Client: The target is a putative gamma-glutamylcyclotransferase from Hydrogenovibrio, and the binder is a 113-residue nanobody. Both are numbered sequentially along the chain.
Target sequence: MNDTPKHIFTYGSLMFPEVWSRVVKGDYTSCHAWLSGYARRQVHQKDYPALIPAHAENVVQGKVYFDVAAEDQIALDAFEGEEYQRRTEKLLTPEGNKIEVEVYLFKPEFLHQIQDTEWDVSHFEQNLLLRFLHQEGLNKSP
Starting nanobody: QVQLQESGGGLVQPGGSLRLSCAASGTDFRLLLLGWYRQAPGKERELVASITSGGGTKYAESVEGRFTISRDNVKNTLYLQMNSLKPEDTAMYYCRDPVNRSWGQGTQVTVSS

The two are predicted to dock like this:
Amino acid sequence: MNDTPKHIFTYGSLMFPEVWSRVVKGDYTSCHAWLSGYARRQVHQKDYPALIPAHAENVVQGKVYFDVAAEDQIALDAFEGEEYQRRTEKLLTPEGNKIEVEVYLFKPEFLHQIQDTEWDVSHFEQNLLLRFLHQEGLNKSP
Amino acid sequence: QVQLQESGGGLVQPGGSLRLSCAASGTDFRLLLLGWYRQAPGKERELVASITSGGGTKYAESVEGRFTISRDNVKNTLYLQMNSLKPEDTAMYYCRDPVNRSWGQGTQVTVSS
């Protein structure tokens, strides 16, 4: 077990307090950030997205939660399930500081589920978030 | 803190056009994921148009073909071009960043003969 706090970059459902607070127990500072070199895509028949490698100038807008405790890292890993794995990436904060963040990426065996359609944050927040919360409470928690 | 200011609303006749603007301040505009929303009297708020980081656009069925969302990262402004306006487009229009969850004051659009 790794007890080191980690910065977590979120780009999907975990950007929203309704989701985040159901998964983690700690209270963490956060800021908006962007991750370069990825595109954010829909996952087949899911309300949540995945990232796919893209041109270096492509950016994904998201939210970094700072110094996430090991217990909550375990909770996030369980929430993300078998489809995702954590990878360390580097990004710049709005203040210009380079930081290392953990990002949840699809494992290679699940990449075939990623569609060409971009995942639309506004559409998710307005139209799908409540459904997502219901489904995740019933379908993804063991 | 992010501050959003909508403008460009007004009274217009059916078939007319308006262009709404949303100016953002308090953070880097490129970090914002913005969309246009509206709320008519007695109705639920709805997403009217959105634009993704890759430039892809999505519209509510009721406005598709008539409204165009665009973003100008030099002017730090989100736009909604509304053409062929109908009385049912009468509503308070808002821009919103779904990640910050903030709402502006909105700008009223009234389509009436």
Where does the nanobody sit?

Consultant: It covers a site with a greasy strand segment (the target's H32, A33 and W34, with P94 nearby), a helix carrying V121, S122, H123, E125 and Q126, and acidic residues at E18, E118, D120 and E125. The binder's CDR1 places L31 on the greasy part. Its CDR2 reaches E118 and D120 through T52 and S50, and its CDR3 sends R96 and R101 to the acids E18 and E125. Framework residues Y37, R45 and L47 rest along the helix. All of this, the poses and the binding changes alike, comes from a structure prediction model rather than measurement, and real binding may differ.

Client: The first round changes the end of CDR1, where G35 lies close to the target's S122 with little contact. What does G35T do?

Consultant: Predicted affinity decreases sharply, so the starting design remains the reference. The model no longer places the binder reliably, leaving no new contacts to interpret. Threonine is bulkier than glycine, and this spot may have no room for it.

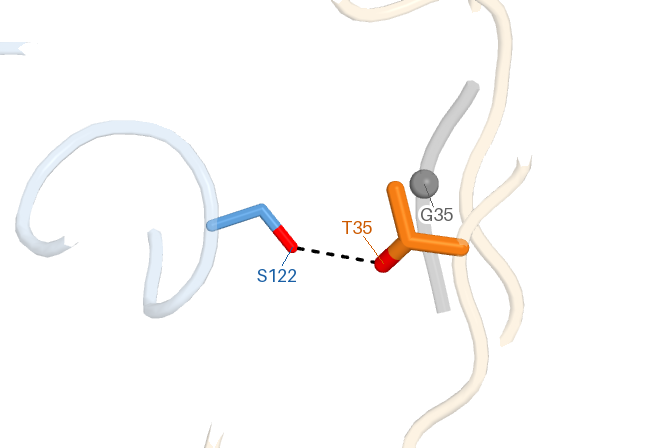
Close-up of G35T beside the target's S122, with the old side chain in gray, the new one in orange and the target in blue. Throughout, dashed lines are the polar contacts of just the one model drawn; a bond that most other predictions lack is treated as absent in the text.

Client: Next is CDR2, where T52 hydrogen-bonds to the target's E118 and also touches D120. What about T52P?

Consultant: Predicted binding is essentially unchanged, and the reference stays as it is. P52 still touches E118 and D120 but loses the hydrogen bond. In exchange, S53's backbone and K58's side chain each form one with E118, and K58 also leans on D120. These new contacts probably offset the loss.

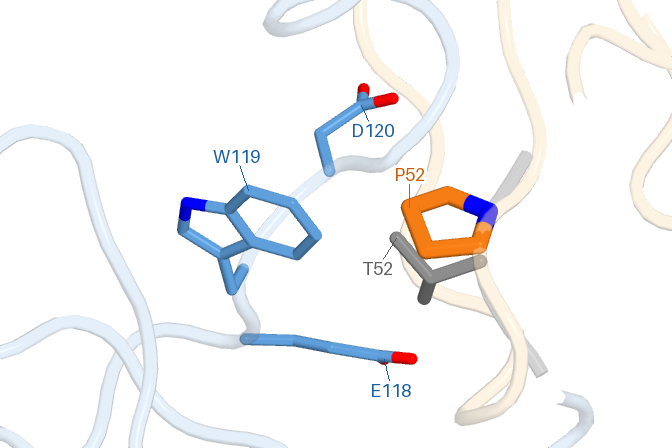
Close-up of T52P with the target's E118, W119 and D120.

Client: And T52G, at the same position?

Consultant: This substitution comes out ahead in the prediction and becomes the new reference. G52 has almost no contact with E118, yet S53's backbone again bonds to that residue and K58 again meets D120. In CDR3, V99 now touches the target's F16 while R101 leaves it. The T52 side chain seems dispensable, though the contacts don't fully explain why glycine does better than proline.

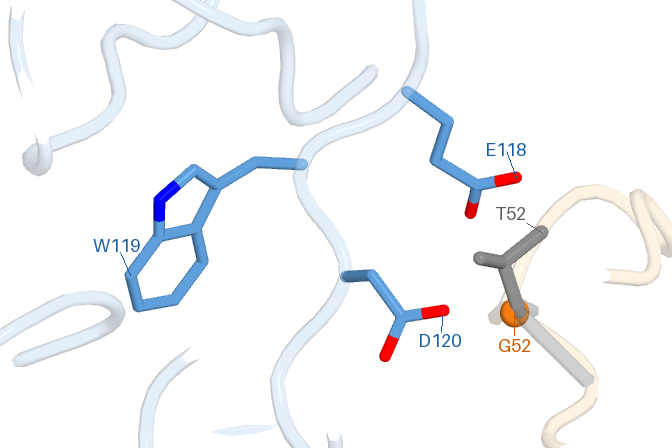
Close-up of T52G with the target's E118, W119 and D120.

Client: G54 is also in CDR2, and its backbone hydrogen-bonds to the target's E118. How does G54R fare?

Consultant: It is computed to be strongly unfavorable, so T52G remains the reference. Opposite charges might suggest that arginine would suit E118, but the model finds no dependable placement for this variant. The size of the side chain may outweigh its charge.

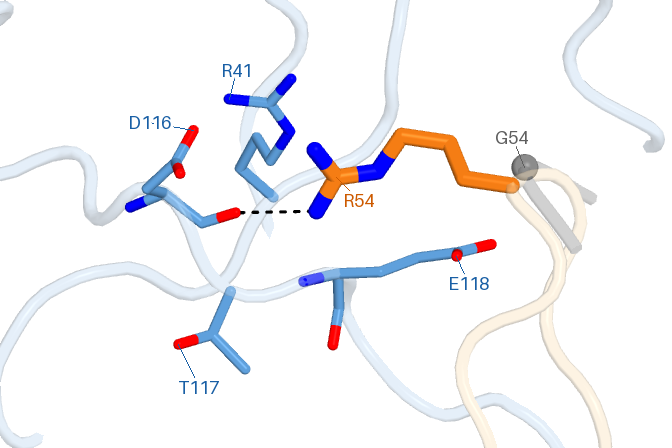
Close-up of G54R with the target's R41, D116, T117 and E118.

Client: What if the side chain there is smaller and nonpolar, as in G54V?

Consultant: G54V is predicted to impair binding and is not carried forward. V54 has no lasting contact with the target, so the backbone bond to E118 is gone. CDR1 suffers too: R30 loses W34 and its backbone bond to Q61, and L31 loses A33. Again, a side chain at 54 seems poorly tolerated.

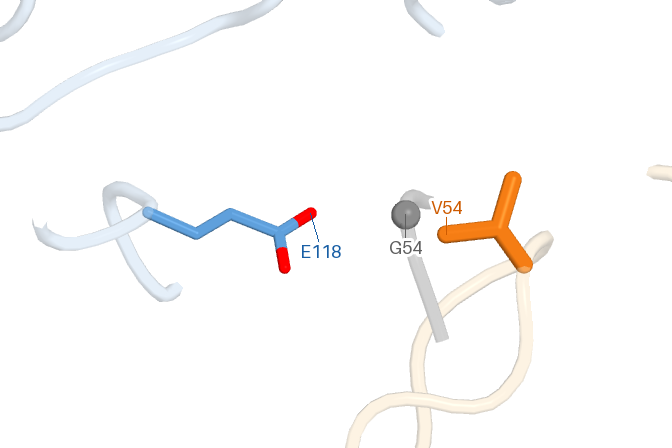
Close-up of G54V with the target's E118.

Client: In CDR3, N100 rests against the target's H32. What does N100Y change?

Consultant: Predicted affinity increases, and the reference now carries T52G/N100Y. Y100 stays on H32, and K58 gains contact with H123. Tyrosine offers a larger, aromatic surface to the histidine ring, which plausibly suits it better than asparagine's small polar group.

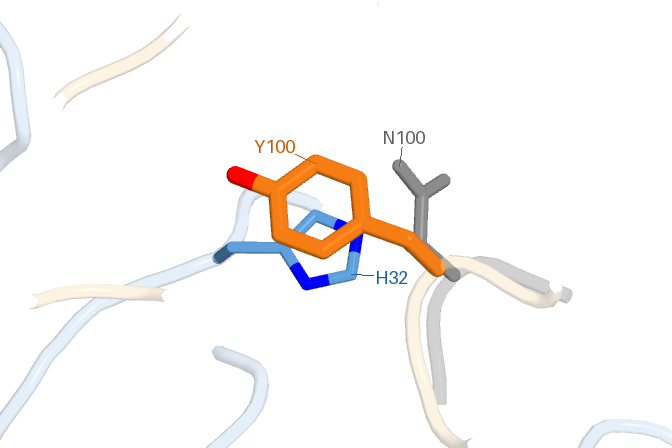
Close-up of N100Y with the target's H32.

Client: Back in CDR2, S53's backbone is now bonded to E118. What about S53V?

Consultant: S53V falls behind in the prediction, and the reference stands. V53 only grazes the target's V59, Q61 and E118, and the backbone bonds from both 53 and 54 to E118 disappear. R45 also loses a hydrogen bond to Q126, and K58 its contact with H123. A bulkier, nonpolar side chain appears to fit poorly beside this acid.

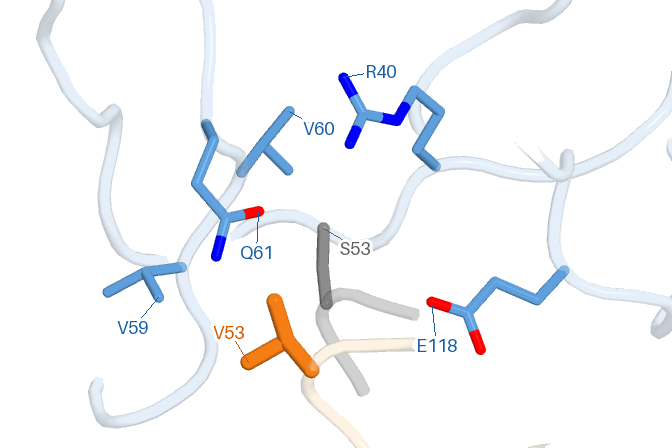
Close-up of S53V with the target's R40, V59, V60, Q61 and E118.

Client: Another nonpolar option at 54 is G54I. Where does it land?

Consultant: It is computed to be unfavorable, so G54 is kept. The contacts are puzzling: I54 keeps its backbone bond to E118 and touches that residue as well, S53 gains a further bond to it, and L31's backbone bonds to W34. Against that, R30's backbone loses Q61 and R45 loses one bond to Q126. Placing a greasy side chain against an acid may be part of the cost, but the contacts alone don't settle it.

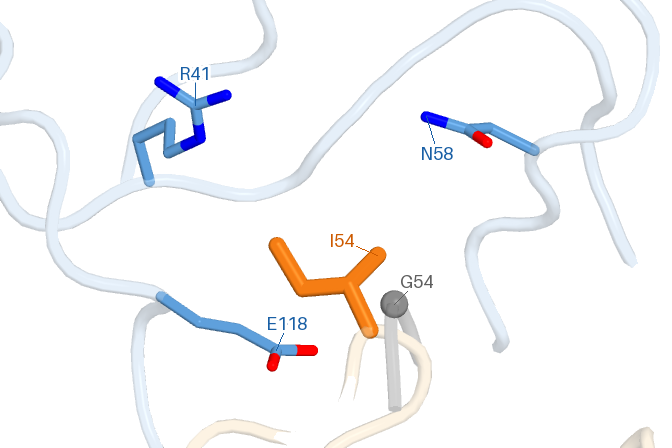
Close-up of G54I with the target's R41, N58 and E118.

Client: P98 in CDR3 nestles against the target's V121, S122 and E125. And P98N?

Consultant: Predicted affinity drops by a large margin, and the reference is unchanged. The model gives no trustworthy placement for N98. Asparagine is polar where proline is compact and largely nonpolar, which may cost the fit against V121.

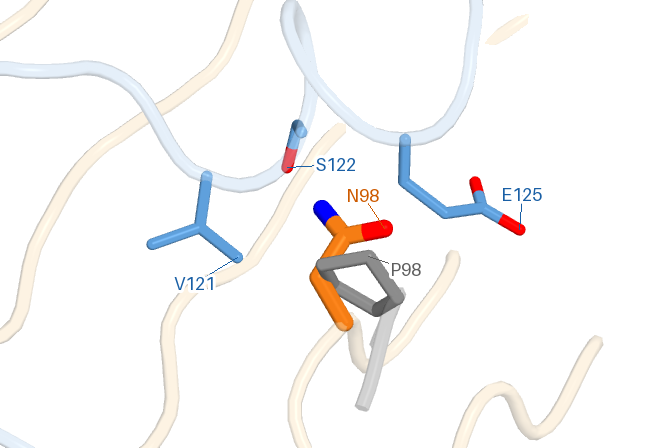
The P98N variant laid onto the earlier design's pose, with the target's V121, S122 and E125.

Client: Its neighbor V99 touches the target's M15 and H32. What does V99T do?

Consultant: V99T is predicted to impair binding, so valine stays. T99 still touches M15 and hydrogen-bonds to H32 through both backbone and side chain. Y37 gains a bond to S122 and R101 regains F16, while R45 loses one to Q126. More hydrogen bonds clearly don't guarantee a better prediction; threonine's added polarity may be unwelcome beside M15.

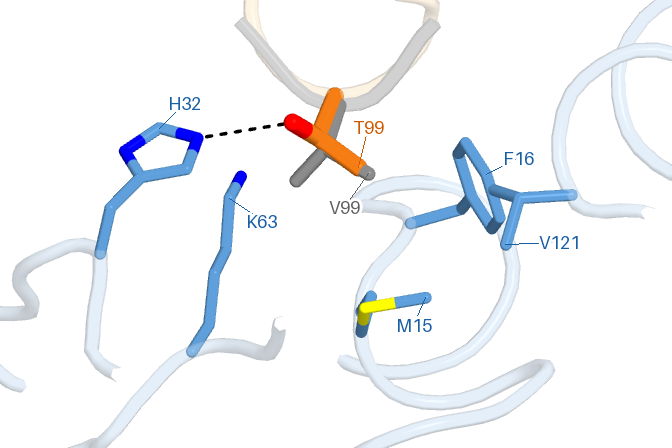
Close-up of V99T with the target's M15, F16, H32, K63 and V121.

Client: R101 forms salt bridges with the target's E18 and E125. What happens with R101S?

Consultant: It comes out far behind in the prediction and is not adopted. S101 makes no lasting contact, so both salt bridges vanish, and R45 loses a bond to Q126. Serine has no charge to offer the two acids, which is the likely reason.

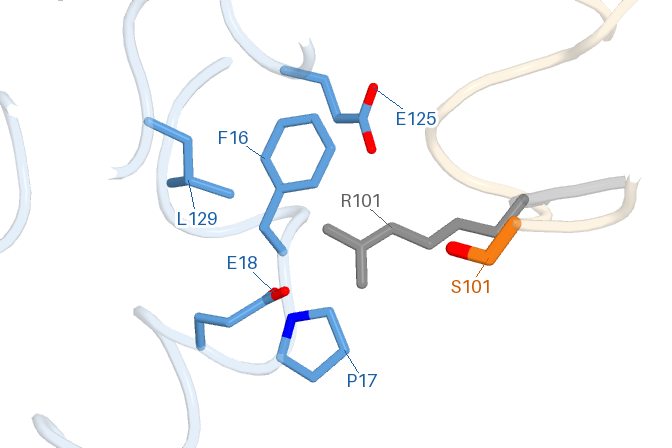
Close-up of R101S with the target's F16, P17, E18, E125 and L129.

Client: In CDR1, L32 only brushes the target's Q61. How about L32P?

Consultant: This one is computed to be heavily unfavorable, and the reference holds. No reliable placement emerges. Since L32 has so little contact to lose, the trouble may lie in the loop itself, because proline is more rigid than leucine.

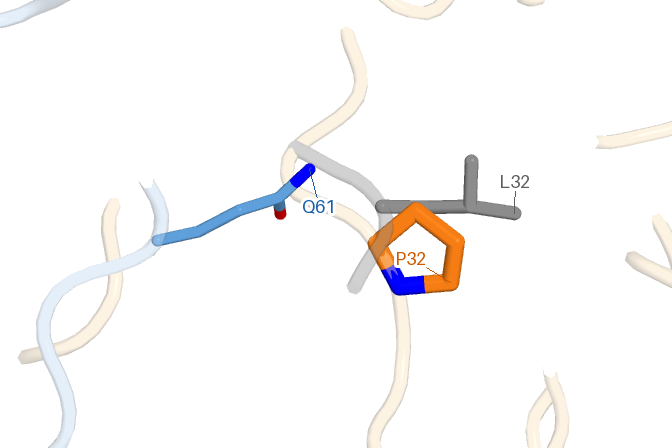
Close-up of L32P with the target's Q61.

Client: R96, in CDR3, forms a salt bridge with the target's E125. What about R96N?

Consultant: Predicted affinity decreases greatly, so R96 remains. The model cannot place the variant with any certainty. Asparagine is neutral and cannot replace the salt bridge, a plausible cause of the loss.

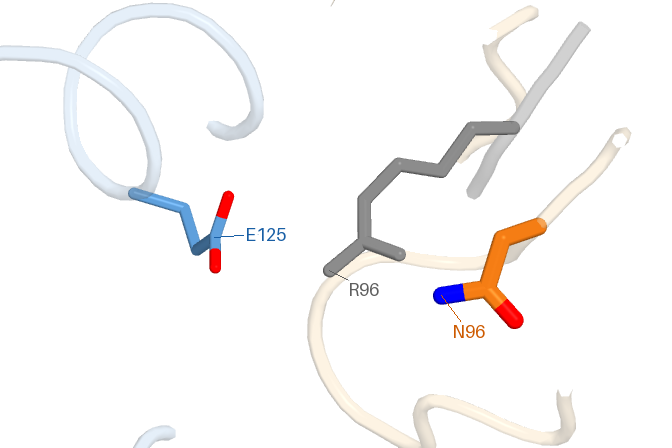
Close-up of R96N with the target's E125.

Client: D28, near the start of CDR1, sits against the target's W34. Does D28L help or hurt?

Consultant: It is predicted to impair binding severely, and D28 is retained. Leucine might look like a natural partner for tryptophan, yet the binder's placement becomes unreliable. The contacts don't explain why.

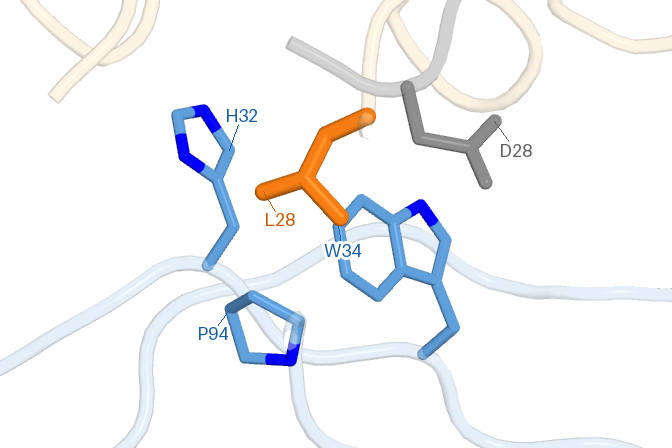
Close-up of D28L with the target's H32, W34 and P94.

Client: Returning to 101, what about a greasy residue of some size, R101L?

Consultant: R101L is computed to be far less favorable than the reference, which stays in place. L101 finds no steady partner on the target, and the salt bridges to E18 and E125 are lost, as with serine. Bulk without charge doesn't seem to substitute for arginine.

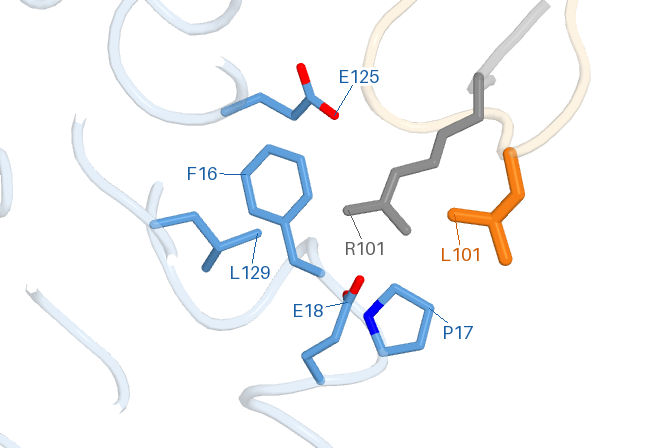
Close-up of R101L with the target's F16, P17, E18, E125 and L129.

Client: L31 covers the target's A33, W34 and P94. What does L31G do?

Consultant: The prediction puts it well behind, so leucine stays. G31 merely skims W34, V59 and Q61, contact with A33 and P94 is gone, and R45 loses a bond to Q126. Glycine has no side chain to cover this nonpolar patch, which probably accounts for much of the drop.

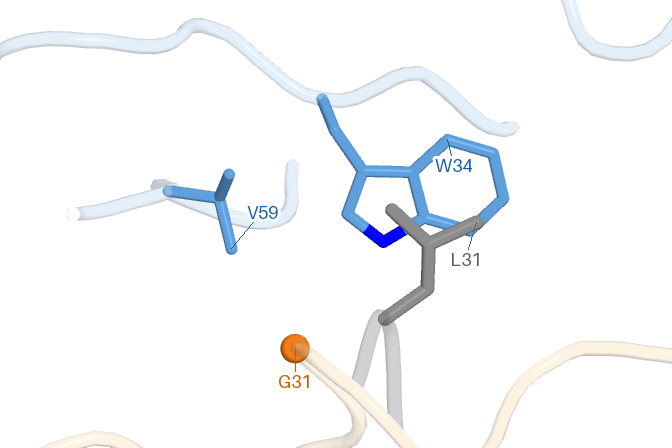
The L31G substitution with the old binder laid onto the new pose, showing the target's W34 and V59.

Client: And a charged residue at 98, P98R, with the target's E125 close by?

Consultant: Predicted affinity falls steeply, and P98 is kept. As with asparagine, no dependable placement results. A nearby acid evidently isn't enough to make arginine work here; a long, charged side chain may simply not fit where compact proline does.

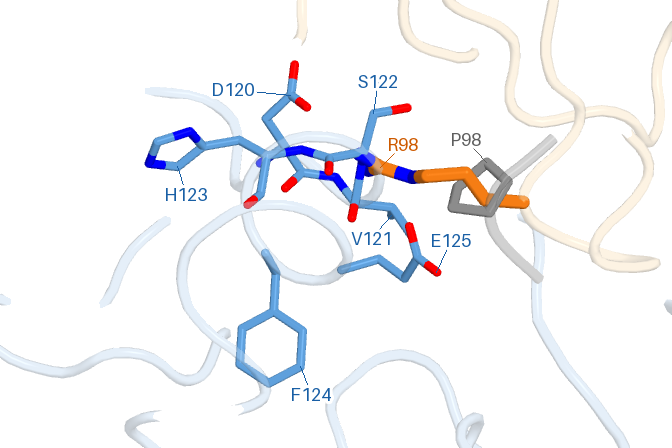
The P98R variant laid onto the earlier design's pose, with the target's D120, V121, S122, H123, F124 and E125.

Client: Which design leads overall?

Consultant: T52G/N100Y, which is predicted to bind far better than the starting nanobody.
Leading design: QVQLQESGGGLVQPGGSLRLSCAASGTDFRLLLLGWYRQAPGKERELVASIGSGGGTKYAESVEGRFTISRDNVKNTLYLQMNSLKPEDTAMYYCRDPVYRSWGQGTQVTVSS

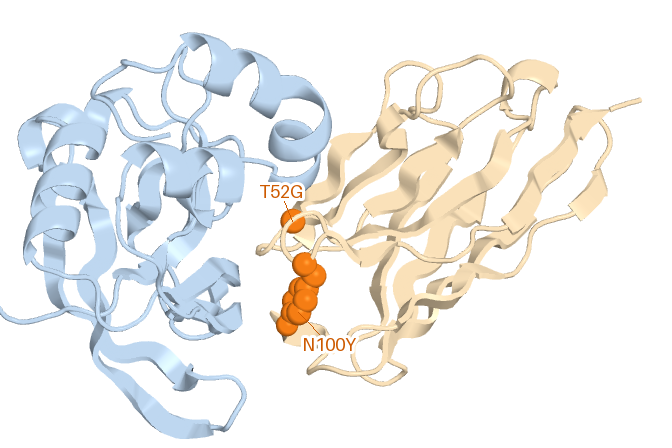
The whole complex, with the target in pale blue, the binder in pale orange and the side chains that differ from the start as orange spheres.

Client: So what does this target want from a binder?

Consultant: The predictions favor positive charge facing the acids: arginine at 101 for E18 and E125, where neither serine nor leucine replaces it, and arginine at 96 for E125, where only asparagine is tried. They favor nonpolar side chains on the greasy surfaces, with leucine at 31 over A33, W34 and P94, and valine at 99 beside M15 and H32. At 98, compact proline does better than either a polar or a charged residue, and at 100, aromatic tyrosine suits H32 better than asparagine.

CDR2 calls for small residues near E118. Glycine is preferred at 52, where threonine and proline come out level, and serine is preferred to valine at 53. Glycine at 54 outperforms arginine, valine and isoleucine, so added bulk there is best avoided, even when its charge looks right. The predictions also favor keeping D28, L32 and G35, though each is tested only once and the reasons are less certain. S50, K58 and the framework contacts from Y37, R45 and L47 belong to the modelled interface too, but no substitution tests them directly.